Q: The target is a TOMM propeptide domain protein from Chromatiaceae: MNDQSNQYQQLIAKCWADEAFKQRLLADPAGTLKAEGVAVPDGVKINALENTAQVLNLVIPARRTDLADEELSGTAGGTGYT
The starting binder is a nanobody: QVQLVETGGGLVQAGGSLRLSCAASGRGLSFGRMAWFRQAPGTEREFVALISYGGSTKYADSVKGRFVISRDNDKNMAYLQMNSLKSEDTAIYYCGAEVMLFGNPVFRNGGGPYWGQGTQVTVSS

The two are predicted to dock like this:
């Protein structure tokens, strides 16, 4: 948790300080993250979006009742993580 | 790359103990729920124990009171202390984990959690 939280904060700070980096992240998030040393799993597609004063990007999380949730939990619908 | 590596399996006499370890790695990733499953020849994979990031645990009835799951979030480790082992505990034990990137679950292509390759536990009488 603390590792990833710190790395995310550093990523965002870099975007705020370096416009070229921000544009690379927006254009190719997976490639840019890999270049930063993030172990992006194969087959994961990542979109990067920028909020502005005029635009709020609303994220709807995936439901965690897929095969992984069923295989990892003995209780229906339970996700006890975070 | 995401990697889960189980260690600590082996041959042990009935009534004995073993401690399994699962090391999860992947720079920039975190791991949510972690779990142990097992599979004996000719059977389906069976749930053994699960631990949430916050330490809440669940166990299969067949192992309650004998097995204890724990984790070390700083090291991305999960452990399974197996006591009072019985011959029916003989199986390949697999570690599974929910992979998270920036607080969001990430699934393998085709869905599901990430798994290790397993470690053999053999309980002799």
């Amino acid at each position: 948790m603390n590792d990833q939280s710190n790395q995310y904060q550093q990523l965002i700070a870099k975007c705020w300080a370096d416009e070229a980096f921000k544009q690379r992240l927006l254009a190719d998030p997976a490639g840019t993250l890999k270049a930063e040393g993030v172990a992006v799993p194969d087959g994961v597609k990542i979109n990067a979006l920028e909020n502005t004063a005029q635009v709020l990007n609303l994220v709807i999380p995936a439901r965690r009742t897929d095969l992984a949730d069923e295989e990892l939990s003995g209780t229906a619908g339970g996700t006890g993580y975070t | 790359q995401v990697q889960l590596v189980e260690t600590g399996g082996g041959l042990v006499q009935a009534g004995g103990s073993l401690r399994l370890s699962c090391a999860a790695s992947g720079r920039g990733l975190s791991f949510g729920r972690m779990a142990w499953f097992r599979q004996a020849p000719g059977t389906e994979r069976e749930f053994v124990a699960l631990i949430s990031y916050g330490g809440s645990t669940k166990y299969a009835d067949s192992v309650k009171g004998r097995f204890v799951i724990s984790r070390d979030n700083d090291k991305n480790m999960a452990y399974l202390q197996m006591n009072s082992l019985k011959s029916e505990d003989t199986a390949i034990y697999y570690c599974g984990a929910e992979v998270m990137l920036f607080g969001n679950p990430v699934f393998r292509n085709g869905g599901g959690p990430y798994w290790g390759q397993g470690t053999q536990v053999t309980v002799s009488s």
Where is the site?

A: It spans the target's helical residues Gln4, Gln7, Tyr8, Leu11 and Leu33, a loop from Val38 to Ile46, and a flexible-looking tail from Ala62 to Thr82. Every structure here is computed, as is every verdict on binding; nothing is measured. Numbering is sequential along each chain, without antibody conventions.

Q: The first round changes the binder's tyrosine 53 to methionine, in CDR2. What does Tyr53 touch?

A: That is unknown, since the starting design has no reliable pose. Predicted affinity is about the same, and Met53 finds no lasting contact. The baseline stays.

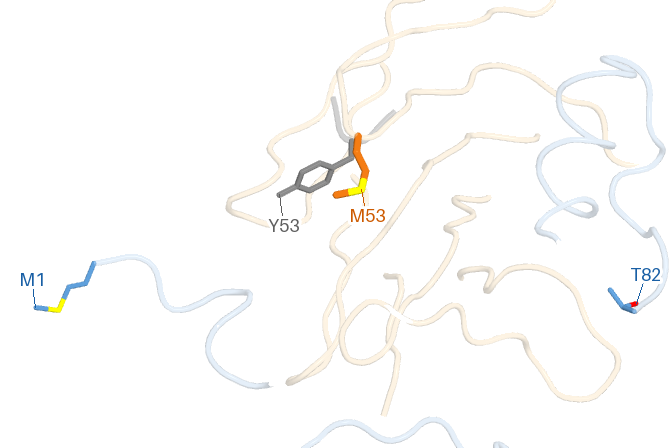
Tyrosine 53 to methionine near target Met1 and Thr82, with the old side chain gray, the new one orange and target residues blue. Dashes in these pictures mark polar contacts in a single prediction; the text goes by what most predictions agree on, which may be fewer bonds.

Q: What about phenylalanine 107 to tyrosine, in CDR3?

A: Phe107's contacts are equally uncertain. The variant outperforms in silico and becomes the baseline. It now has a credible pose, with Tyr107 grazing target Gly43, Val44, Arg63 and Arg64. A hydroxyl may suit these partly polar surroundings, though such light contacts explain little.

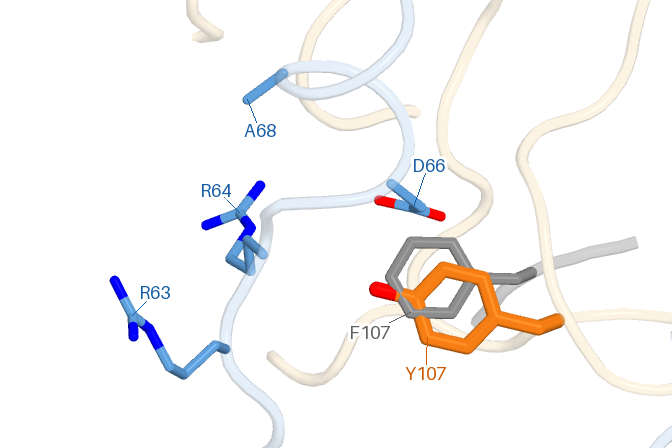
Phenylalanine 107 to tyrosine, with target Arg63, Arg64, Asp66 and Ala68.

Q: Next is lysine 58 to asparagine, in CDR2.

A: Lys58 forms a salt bridge with target Glu71. Predicted affinity holds roughly level, so lysine stays. The pose shifts: Asn58 brushes target Leu72, and binder Phe47 settles against that leucine, perhaps offsetting the lost charge pair.

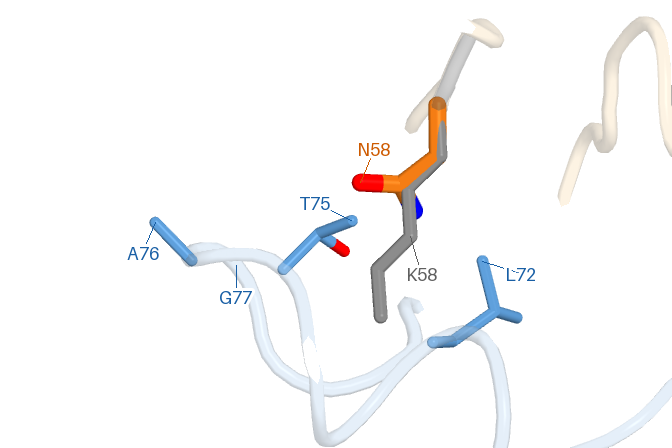
Lysine 58 to asparagine, with the old binder laid onto the new pose near target Leu72, Thr75, Ala76 and Gly77.

Q: And leucine 29 to histidine, in CDR1, together with phenylalanine 102 to proline, in CDR3?

A: Leu29 rests on target Ala39 and Pro41. Phe102 lies against target Gln4, Tyr8, Leu33 and Val38, and its backbone hydrogen-bonds to Gln4. The pair is predicted to weaken binding sharply and is dropped. No reliable pose remains. Histidine is more polar than leucine, and proline lacks both the aromatic ring and a backbone NH, so either could be responsible.

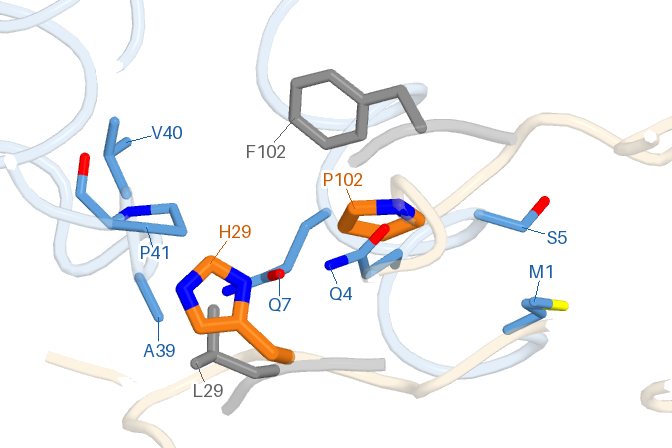
Leucine 29 to histidine and phenylalanine 102 to proline, laid onto the earlier pose near target Gln4, Gln7, Ala39 and Pro41.

Q: How does glycine 54 to isoleucine fare, in CDR2?

A: Gly54 has no consistent partner on the target. With isoleucine, predicted affinity is higher, and this becomes the baseline. Ile54 meets target Thr82, while binder Tyr53 gains packing and a backbone hydrogen bond with Tyr81, and binder Met100 meets Gly80. The added nonpolar bulk may help seat the end of the target's tail.

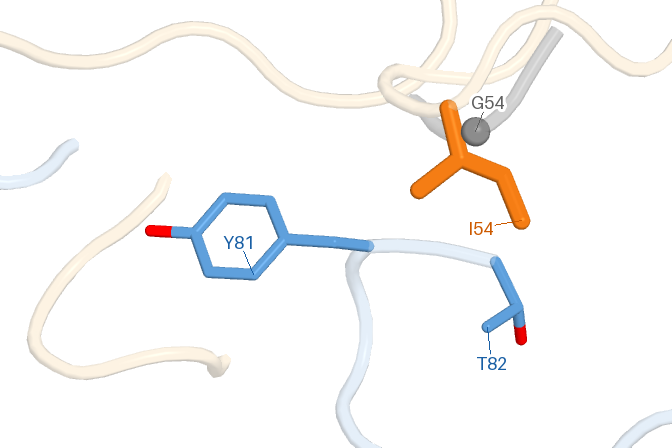
Glycine 54 to isoleucine, with target Tyr81 and Thr82.

Q: Now two CDR1 substitutions: leucine 29 to phenylalanine and serine 30 to isoleucine.

A: Leu29 sits on target Ala39 and Pro41, while Ser30 only skims Gln4 and Tyr81. The variant outperforms in silico, and both are carried forward. Phe29 additionally covers Val40, and Ile30 presses against Gln4. Binder Ile54 and Gly103 also engage target Tyr81, and binder Leu101 reaches Ile46. Larger hydrophobic side chains probably bury more surface, but this round cannot divide the credit.

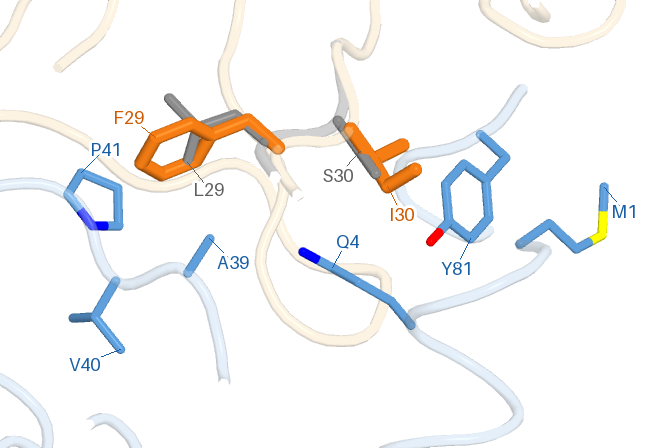
Leucine 29 to phenylalanine and serine 30 to isoleucine, with target Gln4, Ala39, Val40, Pro41 and Tyr81.

Q: What happens with arginine 108 to valine, in CDR3?

A: Arg108 makes only glancing contact with target Gly43. The substitution is predicted to leave binding essentially unchanged and is not kept. Val108 brushes Pro41 and Asp42, and binder Asn109 loses a backbone hydrogen bond with Gly43. The arginine apparently contributes little.

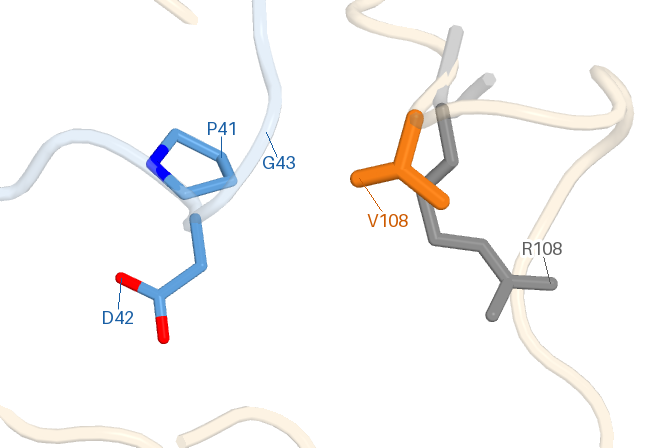
Arginine 108 to valine, with target Pro41, Asp42 and Gly43.

Q: Suppose arginine 108 to valine comes with glycine 111 to lysine.

A: Arg108 again just skims target Gly43, and Gly111 has no regular contact. Together the substitutions are predicted to strengthen binding, and both join the baseline. Val108 now nestles against target Gly43 and Val44, and binder Tyr107 against Ala62. Binder Ile54 lets go of Tyr81, and binder Arg33 loses a hydrogen bond to Ala68.

Valine alone is neutral, so the lysine seems to matter, by itself or in combination. Yet it has no stable target contact. It might reshape CDR3 or restore positive charge against an acidic target.

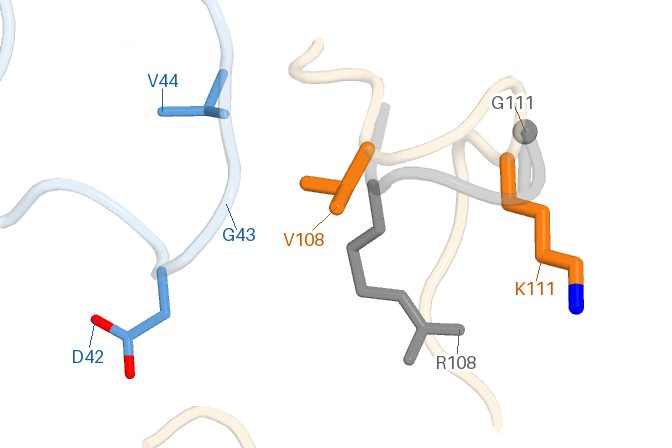
Arginine 108 to valine and glycine 111 to lysine, with target Asp42, Gly43 and Val44.

Q: What of arginine 27 to phenylalanine, in CDR1, with leucine 101 to phenylalanine, in CDR3?

A: Arg27 grazes target Ala39, and Leu101 lightly touches Gln4, Leu33, Val38, Ala39 and Ile46. Predicted affinity is much lower, so neither is kept. Phe27 still only grazes Ala39, whereas Phe101 packs against Leu33, Val38, Val40, Pro41 and Ile46. Meanwhile binder Arg33 loses its hydrogen bond to the Arg64 backbone, and binder Val108 leaves Gly43. The ring at 101 may gain local packing at the expense of the wider fit, though neither substitution is isolated.

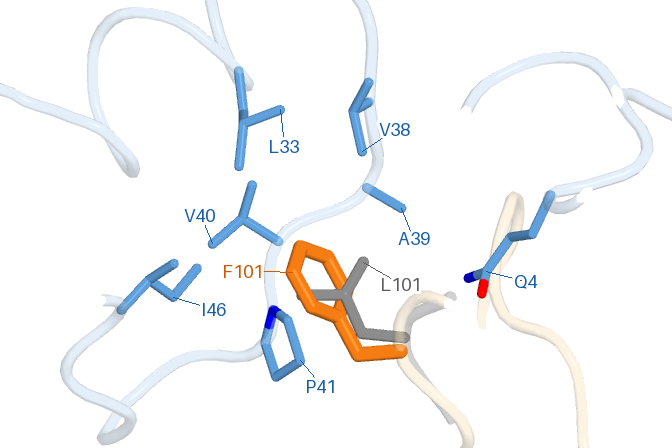
Leucine 101 to phenylalanine, with target Leu33, Val38, Val40, Pro41 and Ile46.

Q: Then asparagine 104 to serine and tyrosine 114 to methionine, both in CDR3?

A: Asn104 is in faint contact with target Thr79, as Tyr114 is with Pro41. This variant underperforms in silico and is set aside. Neither new residue keeps a target contact. Binder Ile54 regains Thr82, and binder Val108 trades Gly43 and Val44 for Pro41. One or both original residues may help position the loop.

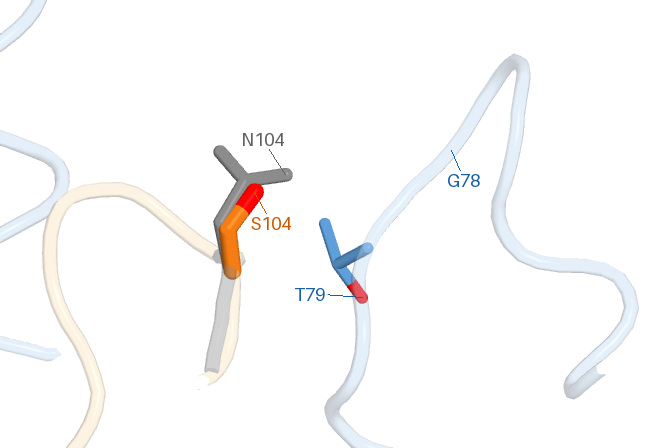
Asparagine 104 to serine, with target Gly78 and Thr79.

Q: What does phenylalanine 102 to alanine do?

A: Phe102 sits among target Gln4, Gln7, Tyr8, Leu11, Leu33 and Val38, with its backbone hydrogen bond to Gln4. Predicted affinity falls steeply, and phenylalanine stays. The alanine variant has no dependable pose. Alanine can still make backbone hydrogen bonds, so the likely cause is the emptied, largely hydrophobic pocket.

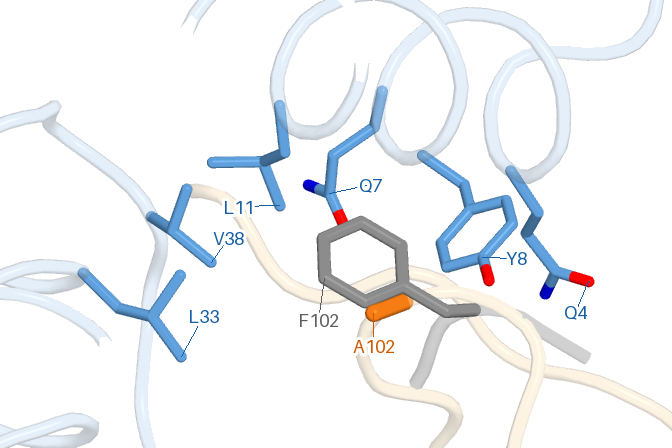
Phenylalanine 102 to alanine, with target Gln4, Gln7, Tyr8, Leu11, Leu33 and Val38.

Q: And returning phenylalanine 29 to leucine?

A: Phe29 covers target Ala39, Val40 and Pro41. The reversal is predicted to weaken binding and is discarded. Leu29 misses Val40, and binder Val106, Tyr107 and Val108 each lose some packing. This isolates a benefit from phenylalanine, probably because its broad ring covers the loop more fully.

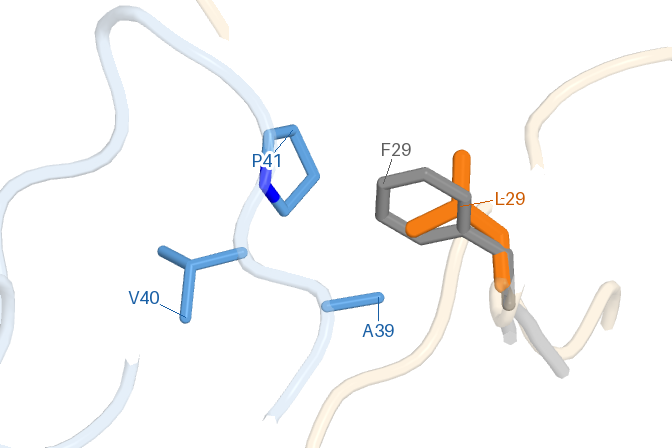
Phenylalanine 29 to leucine, with target Ala39, Val40 and Pro41.

Q: How about phenylalanine 29 to proline?

A: The same ring on target Ala39, Val40 and Pro41 is replaced. The variant underperforms badly in silico, so Phe29 remains. Pro29 hardly reaches Ala39 and Pro41, the pose moves, and the binder loses its holds on target Arg64, Tyr81 and Thr82 through Arg33, Tyr53 and Ser52. Proline offers less surface than leucine and may also distort CDR1.

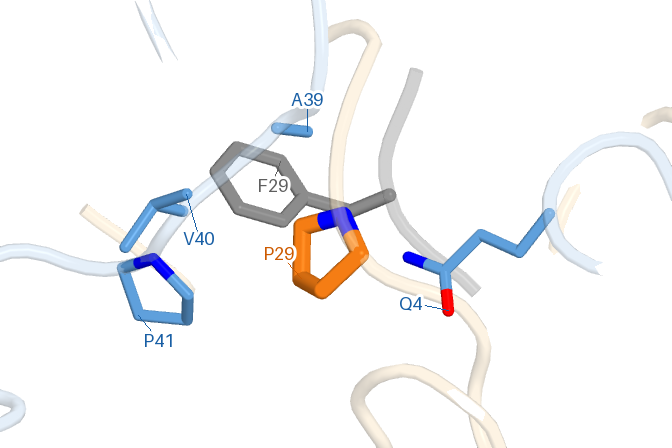
Phenylalanine 29 to proline, with target Gln4, Ala39, Val40 and Pro41.

Q: Next, isoleucine 30 to tyrosine.

A: Ile30 lies against target Asn2, Gln4 and Tyr81. Predicted affinity is lower with tyrosine, and the baseline stands. Tyr30 contacts Met1 and Gln4 and hydrogen-bonds to the Asp3 backbone, but gives up Tyr81. Binder Gly112 gains a hydrogen bond to Asp66, while binder Arg33, Ala35 and Ser52 lose contacts along the tail. Compact isoleucine seems better at bridging the target's two ends.

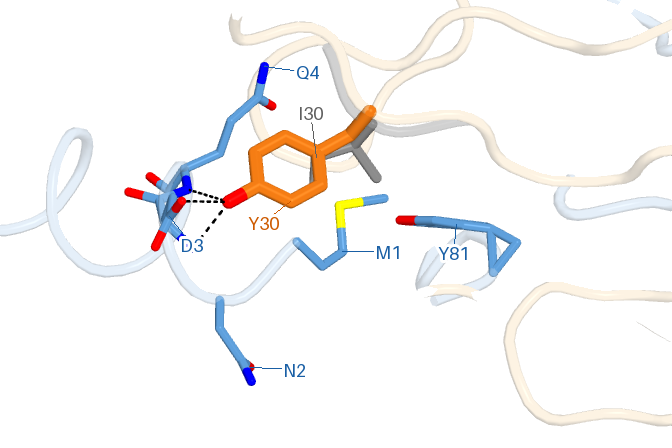
Isoleucine 30 to tyrosine, with target Met1, Asn2, Asp3, Gln4 and Tyr81.

Q: What about phenylalanine 102 to leucine with glycine 103 to asparagine?

A: Phe102 fills the pocket around target Tyr8, Leu11 and Leu33, and Gly103 shares a backbone hydrogen bond with target Gly80. The pair is predicted to weaken binding greatly and is rejected. No trustworthy pose emerges. Leucine may underfill the pocket, consistent with the alanine result, but asparagine could also disturb the turn.

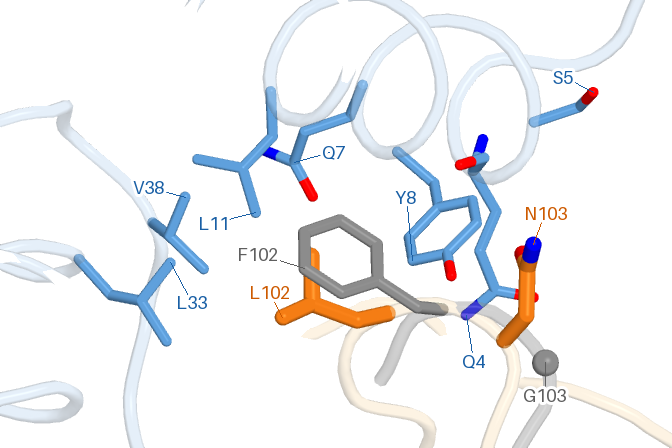
Phenylalanine 102 to leucine and glycine 103 to asparagine, with target Gln4, Tyr8, Leu11, Leu33 and Val38.

Q: And arginine 27 to methionine?

A: Arg27 only brushes target Ala39. The variant performs about equally in silico, so arginine stays. Met27 makes the same light contact, though binder Gly103 loses its hydrogen bond with Gly80. Position 27 looks peripheral, which hints, without proving, that Phe101 caused the earlier pair's decline.

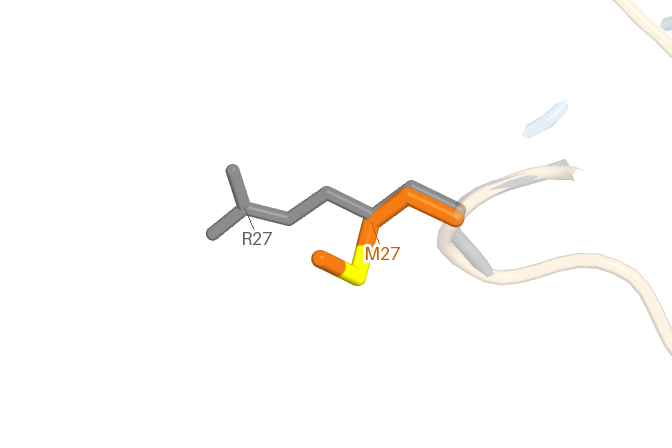
Arginine 27 to methionine, with no target residue close enough to be drawn.

Q: Which design is best overall?

A: The one carrying Phe29, Ile30, Ile54, Tyr107, Val108 and Lys111: QVQLVETGGGLVQAGGSLRLSCAASGRGFIFGRMAWFRQAPGTEREFVALISYIGSTKYADSVKGRFVISRDNDKNMAYLQMNSLKSEDTAIYYCGAEVMLFGNPVYVNGKGPYWGQGTQVTVSS
It far outperforms the start in silico, although its modelled interface is only moderately certain.

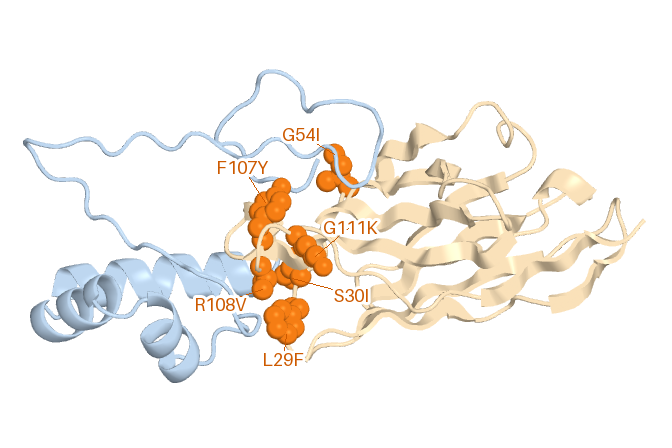
The final complex, with the target pale blue, the binder pale orange and side chains that differ from the start as orange spheres.

Q: So what does this target want from a binder?

A: The predictions favor an aromatic anchor at binder position 102, filling the pocket around target Tyr8, Leu11, Leu33 and Val38. They also favor a broad ring at 29 over Ala39 to Pro41, and a compact hydrophobic residue at 30 between Gln4 and Tyr81. Tyr107, Ile54 and the Val108–Lys111 pair are favored too, though Ile54 and Lys111 lack firm contacts in the final model.

That model also holds the target's tail. Binder Tyr53 and Gly103 bond to the backbone of Tyr81 and Gly80, binder Glu98 and Lys58 form salt bridges with Arg64 and Glu70, and binder Phe37, Leu50 and Trp115 surround Leu67. These interactions are mostly untested, and Lys58 appears replaceable in an earlier baseline.

The predictions argue against shrinking 102 or 29, placing tyrosine at 30 and, more tentatively, enlarging 101. New local contacts are a poor trade when the grip on the tail loosens.